# Nanobody design against an MTH865 family protein

The target was an MTH865 family protein from Haloarchaeobius.

Target sequence: MDDDAVERELRAQLTAALESAEYPVADPFDLVPAIPGGPQTRFEVGEERYSAMELAVRLADYQSFPYESVDEVVDDVIAAMREEGLL

Starting nanobody, numbered sequentially along the chain: QVQLVESGGGLVQPGGRLRLSCAASGFDFGNLNVQWYRQSPGTERELVAAIFVRRDYTDYGDSVKGRFTISRDNAKTTVYLEMNSLKPEDTATYYCSAYQNGKLYWGRGTQVTVSS

Structure prediction before any mutation:
């Protein structure tokens, strides 16, 4: 699977998971429990899987809370994953 | 200036119990989500328990469900991890963490060793 396809599939997963949150959101640990599958929800990134709790910890230093919308947080999660080397 | 300090670790026999404390100072504690993680040498850090204050909700790693309980005391600005039915695989350094003002903070950790 090429890198564009991996990112596109990840965006779809993140959007579906995070659209239920109440925006604005100021803390990753207010965002993660809003996911319908709960904090242990896993996201597929190529052959790797990461839980929401794991990503909240690994990405914290790259993100810029608060976020006003699902599109804003998903864009910044994708950017943060690139900075951390997960994409 | 913020600080997280874990305490309460030690050596216990299998089947024993311990209570860990995470004293939080300098935080907005009434709104503070707190997580406990653990790590053994040569392994990745593992989620143990989390308390989500605004959701009034707690979550646990699969390996500790039913044995560990997270709770908080607002007057003491402290989060606890009550550990029951301890097993050798629970041996690890336990860390608490919390997010505030754009940064994830960690304590220095407290060692728990479960051995006969």
């Amino acid at each position: 699977m090429d890198d564009d396809a991996v990112e596109r599939e990840l965006r779809a997963q993140l959007t579906a998971a995070l659209e239920s949150a109440e925006y604005p959101v100021a803390d990753p640990f207010d965002l993660v429990p809003a996911i319908p599958g709960g904090p242990q929800t896993r996201f597929e990134v190529g052959e790797e899987r990461y839980s929401a709790m794991e990503l909240a910890v690994r990405l914290a230093d790259y993100q810029s809370f608060p976020y006003e919308s699902v599109d804003e947080v998903v864009d910044d999660v994708i950017a943060a994953m690139r900075e951390e080397g997960l994409l | 200036q913020v600080q997280l300090v874990e305490s309460g670790g030690g050596l216990v026999q299998p089947g024993g119990r311990l209570r860990l404390s995470c004293a939080a100072s300098g935080f907005d504690f009434g709104n503070l989500n707190v997580q406990w993680y653990r790590q053994s040498p040569g392994t990745e850090r593992e989620l143990v328990a989390a308390i989500f204050v605004r959701r009034d909700y707690t979550d646990y790693g699969d390996s500790v469900k039913g044995r560990f309980t997270i709770s908080r005391d607002n007057a003491k600005t402290t989060v606890y991890l009550e550990m029951n039915s301890l097993k050798p695989e629970d041996t690890a350094t336990y860390y608490c963490s919390a997010y505030q003002n754009g940064k994830l903070y960690w304590g220095r950790g407290t060692q728990v060793t479960v051995s006969s």

All structures and binding effects here were computed rather than measured, and they may be mistaken.

1. The first variant made the binder replacements N33V, Q35G and F52L. All three original residues touched the target's Phe29. Asn33 in CDR1 also hydrogen-bonded to target Asp27, Asp30 and the Phe29 backbone, while Phe52 in CDR2 reached target Pro33, Pro39 and Met53. Given these replacements, the model expected greatly diminished binding. No reliable pose emerged, perhaps because valine lacks side-chain hydrogen bonds and the smaller residues left Phe29 poorly covered.

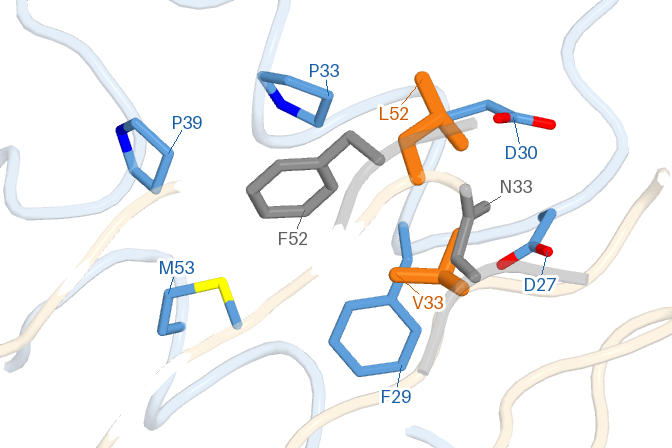
Binder F52L and N33V, overlaid on the baseline pose near target Asp27, Phe29 and Pro33, with old side chains gray, new ones orange and target residues blue. In every panel, a dashed line is a polar contact in that particular model; a bond that most other predictions lack is treated as absent in the text.

2. F52M and Y57W altered two CDR2 aromatics that both lay against the target's Pro33 and Pro39. Where these replacements were made, predicted affinity fell sharply. The complex could not be modelled with confidence. Flat rings stack well on proline, so flexible methionine may have been a poor substitute, or tryptophan too large.

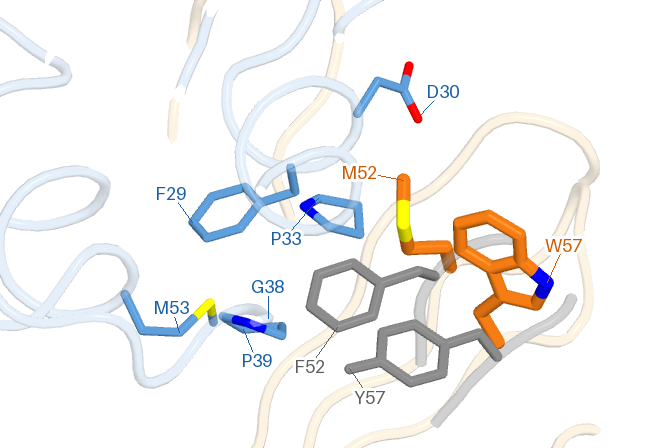
F52M and Y57W, overlaid on the baseline pose near target Phe29, Pro33 and Pro39.

3. Next came Y57F, D59T and G102N. Tyr57 rested on the two target prolines, Asp59 touched target Pro39 and hydrogen-bonded to Gln40, and Gly102 in CDR3 only grazed target Ala60. This combination was likely a better binder and became the baseline. Phe57 and Thr59 kept the earlier contacts, and Asn102 added a hydrogen bond to the target's Phe65 backbone. That bond may have helped, as may shedding a negative charge against an acidic target.

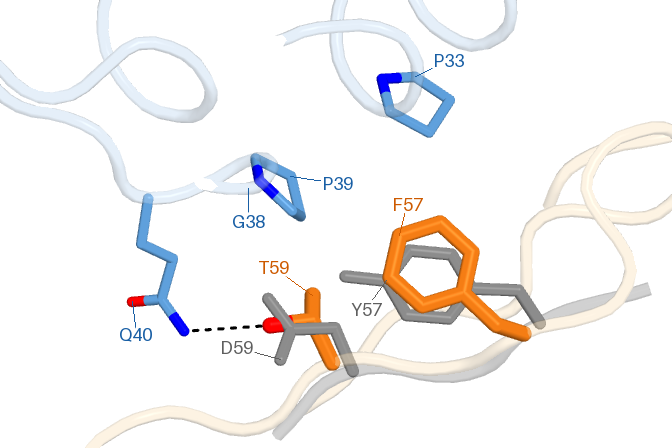
Y57F and D59T beside target Pro33, Pro39 and Gln40.

4. F57Y restored a hydroxyl to the ring on target Pro33 and Pro39, and N102F replaced the asparagine bonded to target Phe65. When both entered the baseline, modelled binding declined steeply. Tyr57 still met the prolines, and Phe102 leaned on target Phe65 and Pro66 without the hydrogen bond. Bonds from binder Asn33 to target Asp27 and from binder Thr59 to target Gln40 also vanished, suggesting that nonpolar contact did not repay the polar losses.

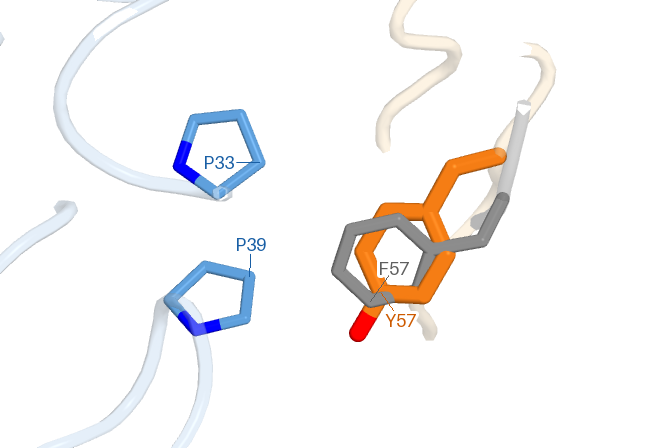
F57Y beside target Pro33 and Pro39.

5. F57M and T59N changed the residues at the target's prolines and Gln40, while Y99H changed a CDR3 ring touching target Asp27, Pro28, Phe29 and Ala60. Given these three, the model expected much weaker binding. Met57 and Asn59 retained their contacts, but His99 reached only Pro28 and Phe29. Binder Leu104 lost target Phe29, and binder Leu47 lost target Gln40. The smaller, more polar histidine may have underfilled its site.

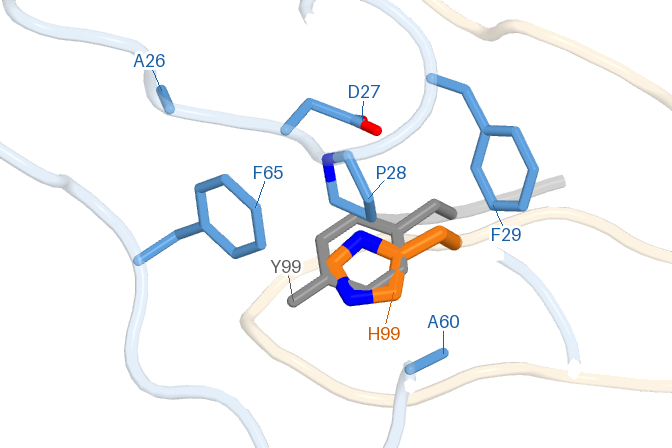
Y99H among target Asp27, Pro28, Phe29 and Ala60.

6. Q35M and Y99F replaced two residues touching the target's Phe29, and N102W replaced the partner of its Phe65 backbone. Where these were made, computed affinity dropped a long way. There was no dependable pose to inspect. Each replacement removed a polar group or exchanged it for a bulky ring, so lost hydrogen bonding and crowding were both plausible causes.

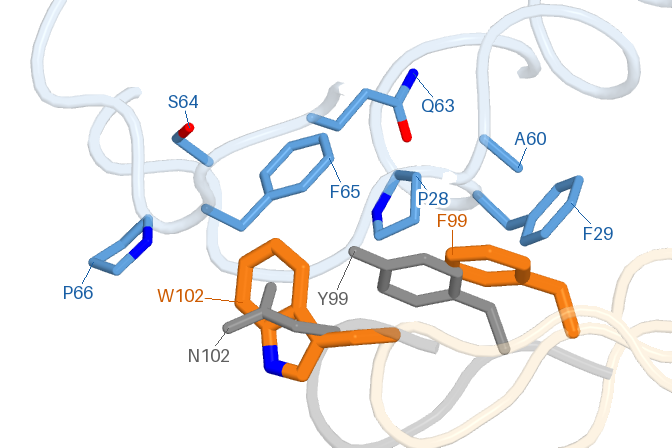
Y99F and N102W near target Pro28, Phe29, Ala60 and Phe65.

7. F52V shrank the ring spanning target Phe29, Pro33, Pro39 and Met53, and N102Q lengthened the amide bonded to target Phe65. L104Y enlarged a CDR3 residue lying on target Phe29, Val57 and Ala60. The result was likely a far poorer binder than the baseline. Its placement was uncertain; valine may have left a cavity while tyrosine overfilled a site suited to leucine.

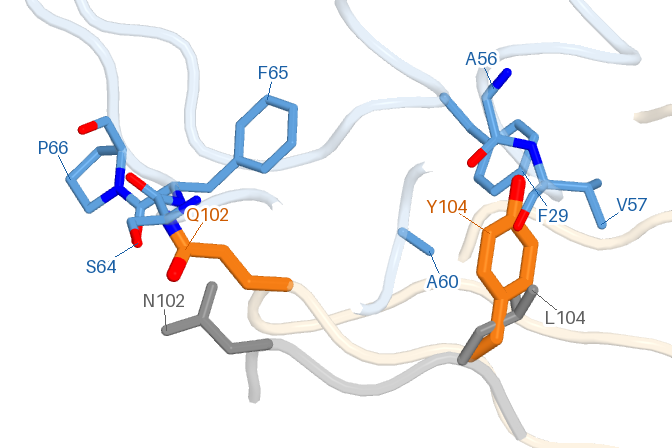
L104Y and N102Q, overlaid on the baseline pose near target Phe29, Val57, Ala60 and Phe65.

8. F52R and F57V removed both rings from the target's prolines, and N102R replaced the asparagine at target Phe65. When these were introduced, predicted binding declined severely. No convincing complex formed. Although the target was acidic overall, position 52 faced a nonpolar patch, where burying arginine would probably be costly.

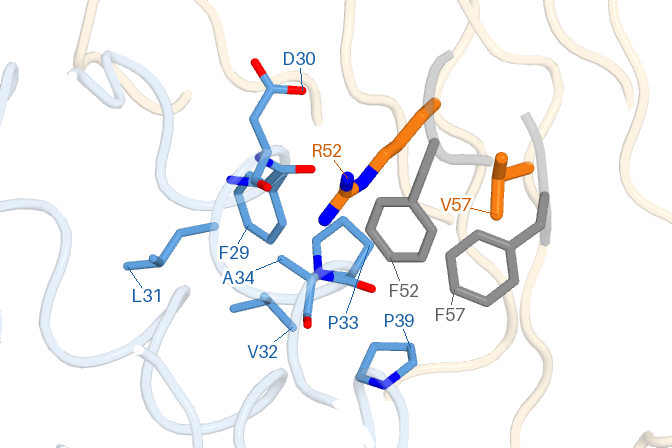
F52R and F57V, overlaid on the baseline pose near target Phe29, Pro33 and Pro39.

9. F52V was paired with R55K, at a CDR2 arginine that touched target Pro33 and Ala34. Given this pair, the model expected binding to be greatly diminished. The pose was again unreliable. Lysine preserved the charge, so suspicion fell mainly on the loss of Phe52 and its broad nonpolar contact, though neither change was tested alone.

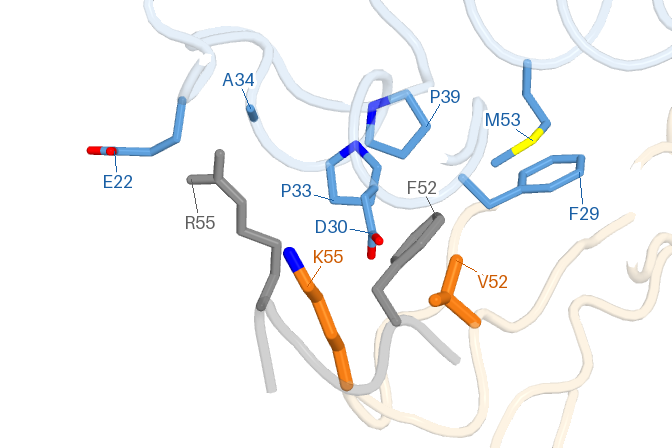
F52V and R55K near target Phe29, Pro33, Ala34 and Met53.

10. N33D, R54G and R55P replaced, in turn, the hydrogen-bond partner of target Asp27 and Asp30, an arginine salt-bridged to that Asp30, and the arginine on target Pro33 and Ala34. Where these were made, modelled affinity plunged. No pose was trustworthy. Adding a carboxylate beside two aspartates while removing positive charge probably turned attraction into repulsion, and proline may have distorted the loop.

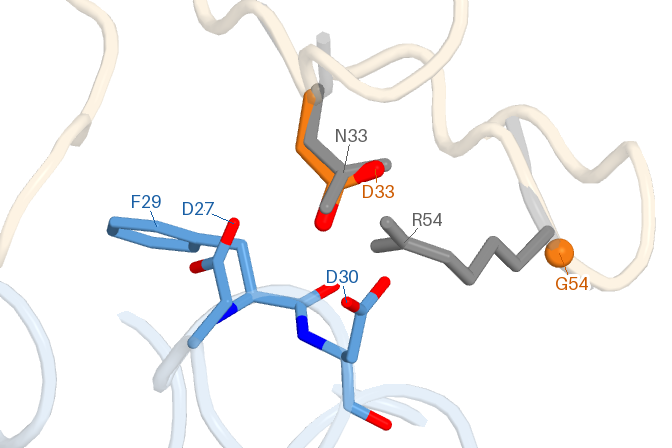
N33D and R54G, overlaid on the baseline pose near target Asp27, Phe29 and Asp30.

11. N33E and Q35V changed the CDR1 residues at the target's aspartates and Phe29, and A50Y enlarged a CDR2 residue that only brushed target Met53. This was likely a much poorer binder than the baseline. The model found no convincing placement. Glutamate may have repelled the aspartates, and tyrosine may have needed more room than alanine's site offered.

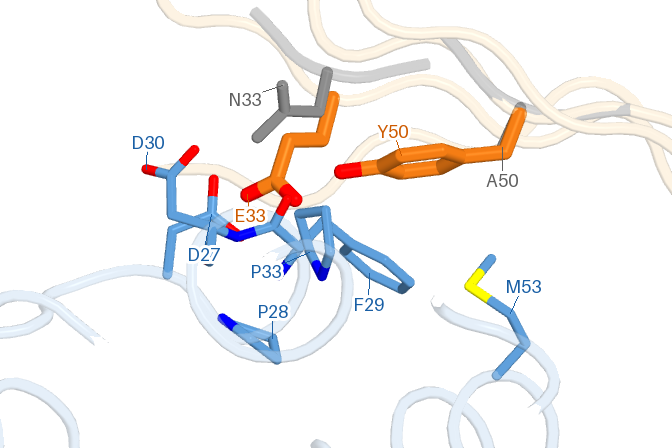
N33E and A50Y, overlaid on the baseline pose near target Asp27, Phe29, Asp30 and Met53.

12. R55L replaced the arginine on target Pro33 and Ala34, and F57Y changed the ring on target Pro33 and Pro39. When both were introduced, expected binding declined markedly. With no reliable pose, contacts offered no explanation, particularly as tyrosine had occupied position 57 in the starting design.

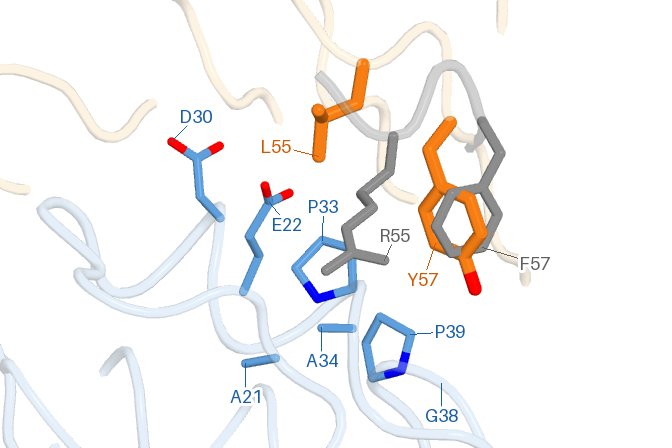
R55L and F57Y near target Pro33, Ala34 and Pro39.

13. R55E reversed the charge beside target Pro33 and Ala34, while F57Y and N102G restored the starting residues at the target's prolines and near its Phe65. Given these, the model expected far weaker binding. The arrangement was uncertain. Glycine could not supply asparagine's side-chain hydrogen bond, and glutamate may have been repelled by nearby target Glu22 and Asp30.

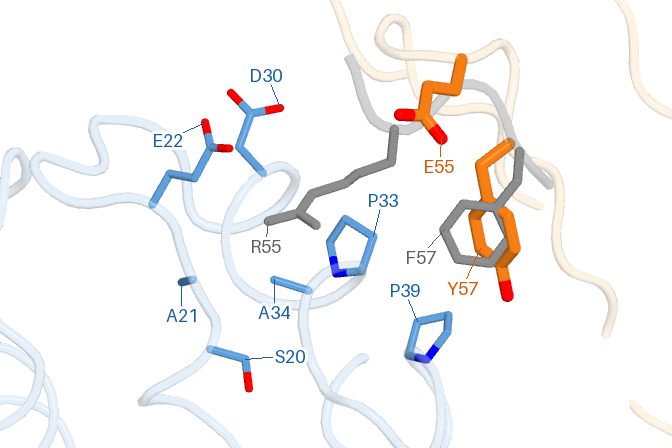
R55E and F57Y, overlaid on the baseline pose near target Glu22, Asp30, Pro33 and Pro39.

14. R54K, R55G and F57L changed the CDR2 residues at target Asp30, at Pro33 and Ala34, and at the two prolines, respectively. Where these were made, predicted affinity was roughly preserved, and the baseline stayed as it was. Lys54 kept the salt bridge and Leu57 covered both prolines, while Gly55 made no lasting contact. Binder Phe52 gained target Val32, and binder Leu47 lost target Gln40. Arg55 and a ring at 57 thus seemed dispensable in this combination.

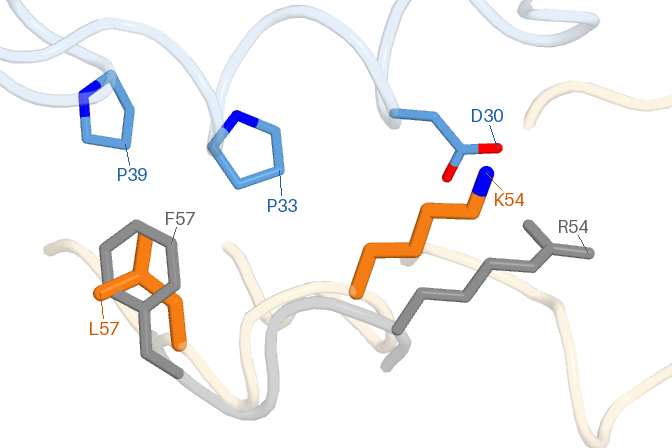
F57L and R54K beside target Asp30, Pro33 and Pro39.

15. N33D, F57L and N102T replaced the residues at the target's aspartates, prolines and Phe65 backbone, respectively. The variant was likely a far poorer binder than the baseline. It had no dependable pose. Since Leu57 had just been tolerated, likelier causes were Asp33 facing like charges or Thr102 failing to reach the target backbone.

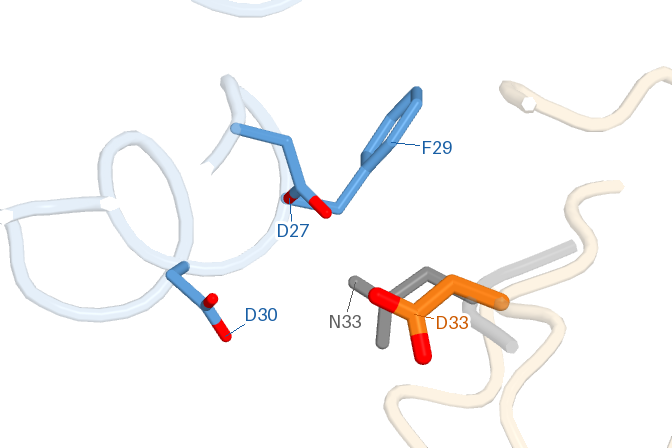
N33D near target Asp27, Phe29 and Asp30.

16. D28T changed a CDR1 residue with no lasting target contact, R54K changed the salt-bridge partner of target Asp30, and Y99W enlarged the ring on target Asp27, Pro28, Phe29 and Ala60. When these were introduced, predicted binding improved, giving a new baseline. Thr28 stayed clear of the target, Lys54 held the salt bridge, and Trp99 kept tyrosine's contacts while reaching target Phe65. The broader ring was a plausible contributor, though removing a negative charge may also have helped.

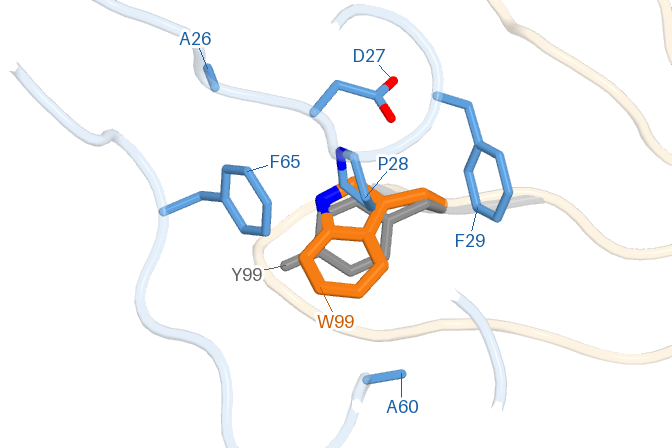
Y99W among target Asp27, Pro28, Phe29, Ala60 and Phe65.

17. R55A shortened the side chain on target Pro33 and Ala34, and F57L replaced the ring on target Pro33 and Pro39. Given this pair, the model expected improved binding, and both were kept. Ala55 touched only Pro33, while Leu57 still met both prolines. The contacts did not explain the gain, though alanine may have avoided the cost of immobilizing a long side chain.

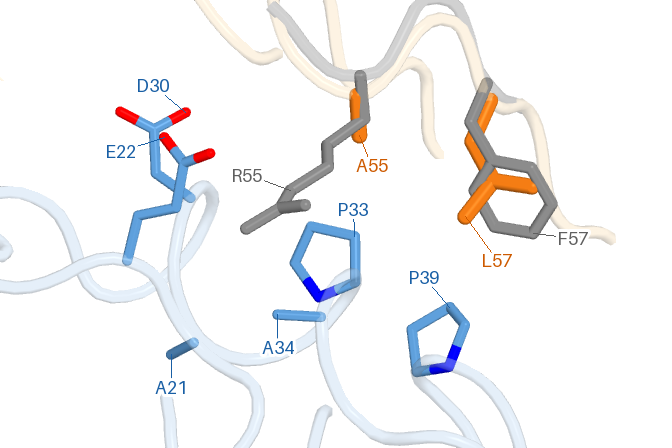
R55A and F57L near target Pro33, Ala34 and Pro39.

Variant 17 was the best design overall, carrying D28T, R54K, R55A, Y57L, D59T, Y99W and G102N relative to the start. It had a confidently modelled interface and was predicted to bind far better than the starting nanobody.

Final sequence: QVQLVESGGGLVQPGGRLRLSCAASGFTFGNLNVQWYRQSPGTERELVAAIFVKADLTTYGDSVKGRFTISRDNAKTTVYLEMNSLKPEDTATYYCSAWQNNKLYWGRGTQVTVSS

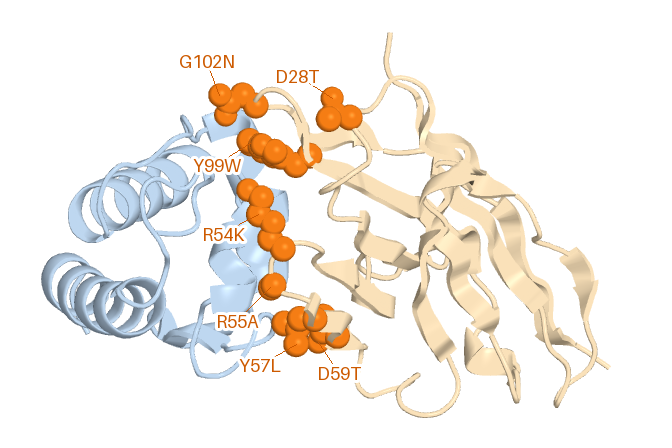
The final complex, with the target pale blue, the binder pale orange and side chains that differ from the start as orange spheres.

The predictions favored close nonpolar cover around the target's Phe29, with binder Phe52 extending to target Pro33, Pro39 and Met53, a large aromatic at binder 99 extending to target Phe65, and binder Leu104 on target Val57 and Ala60. Binder Gln35 also touched Phe29, and framework residues Tyr37, Leu47 and Trp106 added nonpolar contact. Leucine or phenylalanine at binder 57 suited the target's prolines, and alanine sufficed at 55.

The favored polar partners were binder Asn33 for target Asp27 and Asp30, lysine or arginine at 54 for Asp30, Thr59 for target Gln40, and Asn102 for the target's Phe65 backbone. The predictions argued against acidic residues at binder 33 or 55, replacing Phe52 or Asn102, and shrinking the ring at 99. Because every variant combined replacements, these preferences remained inferences about the individual positions.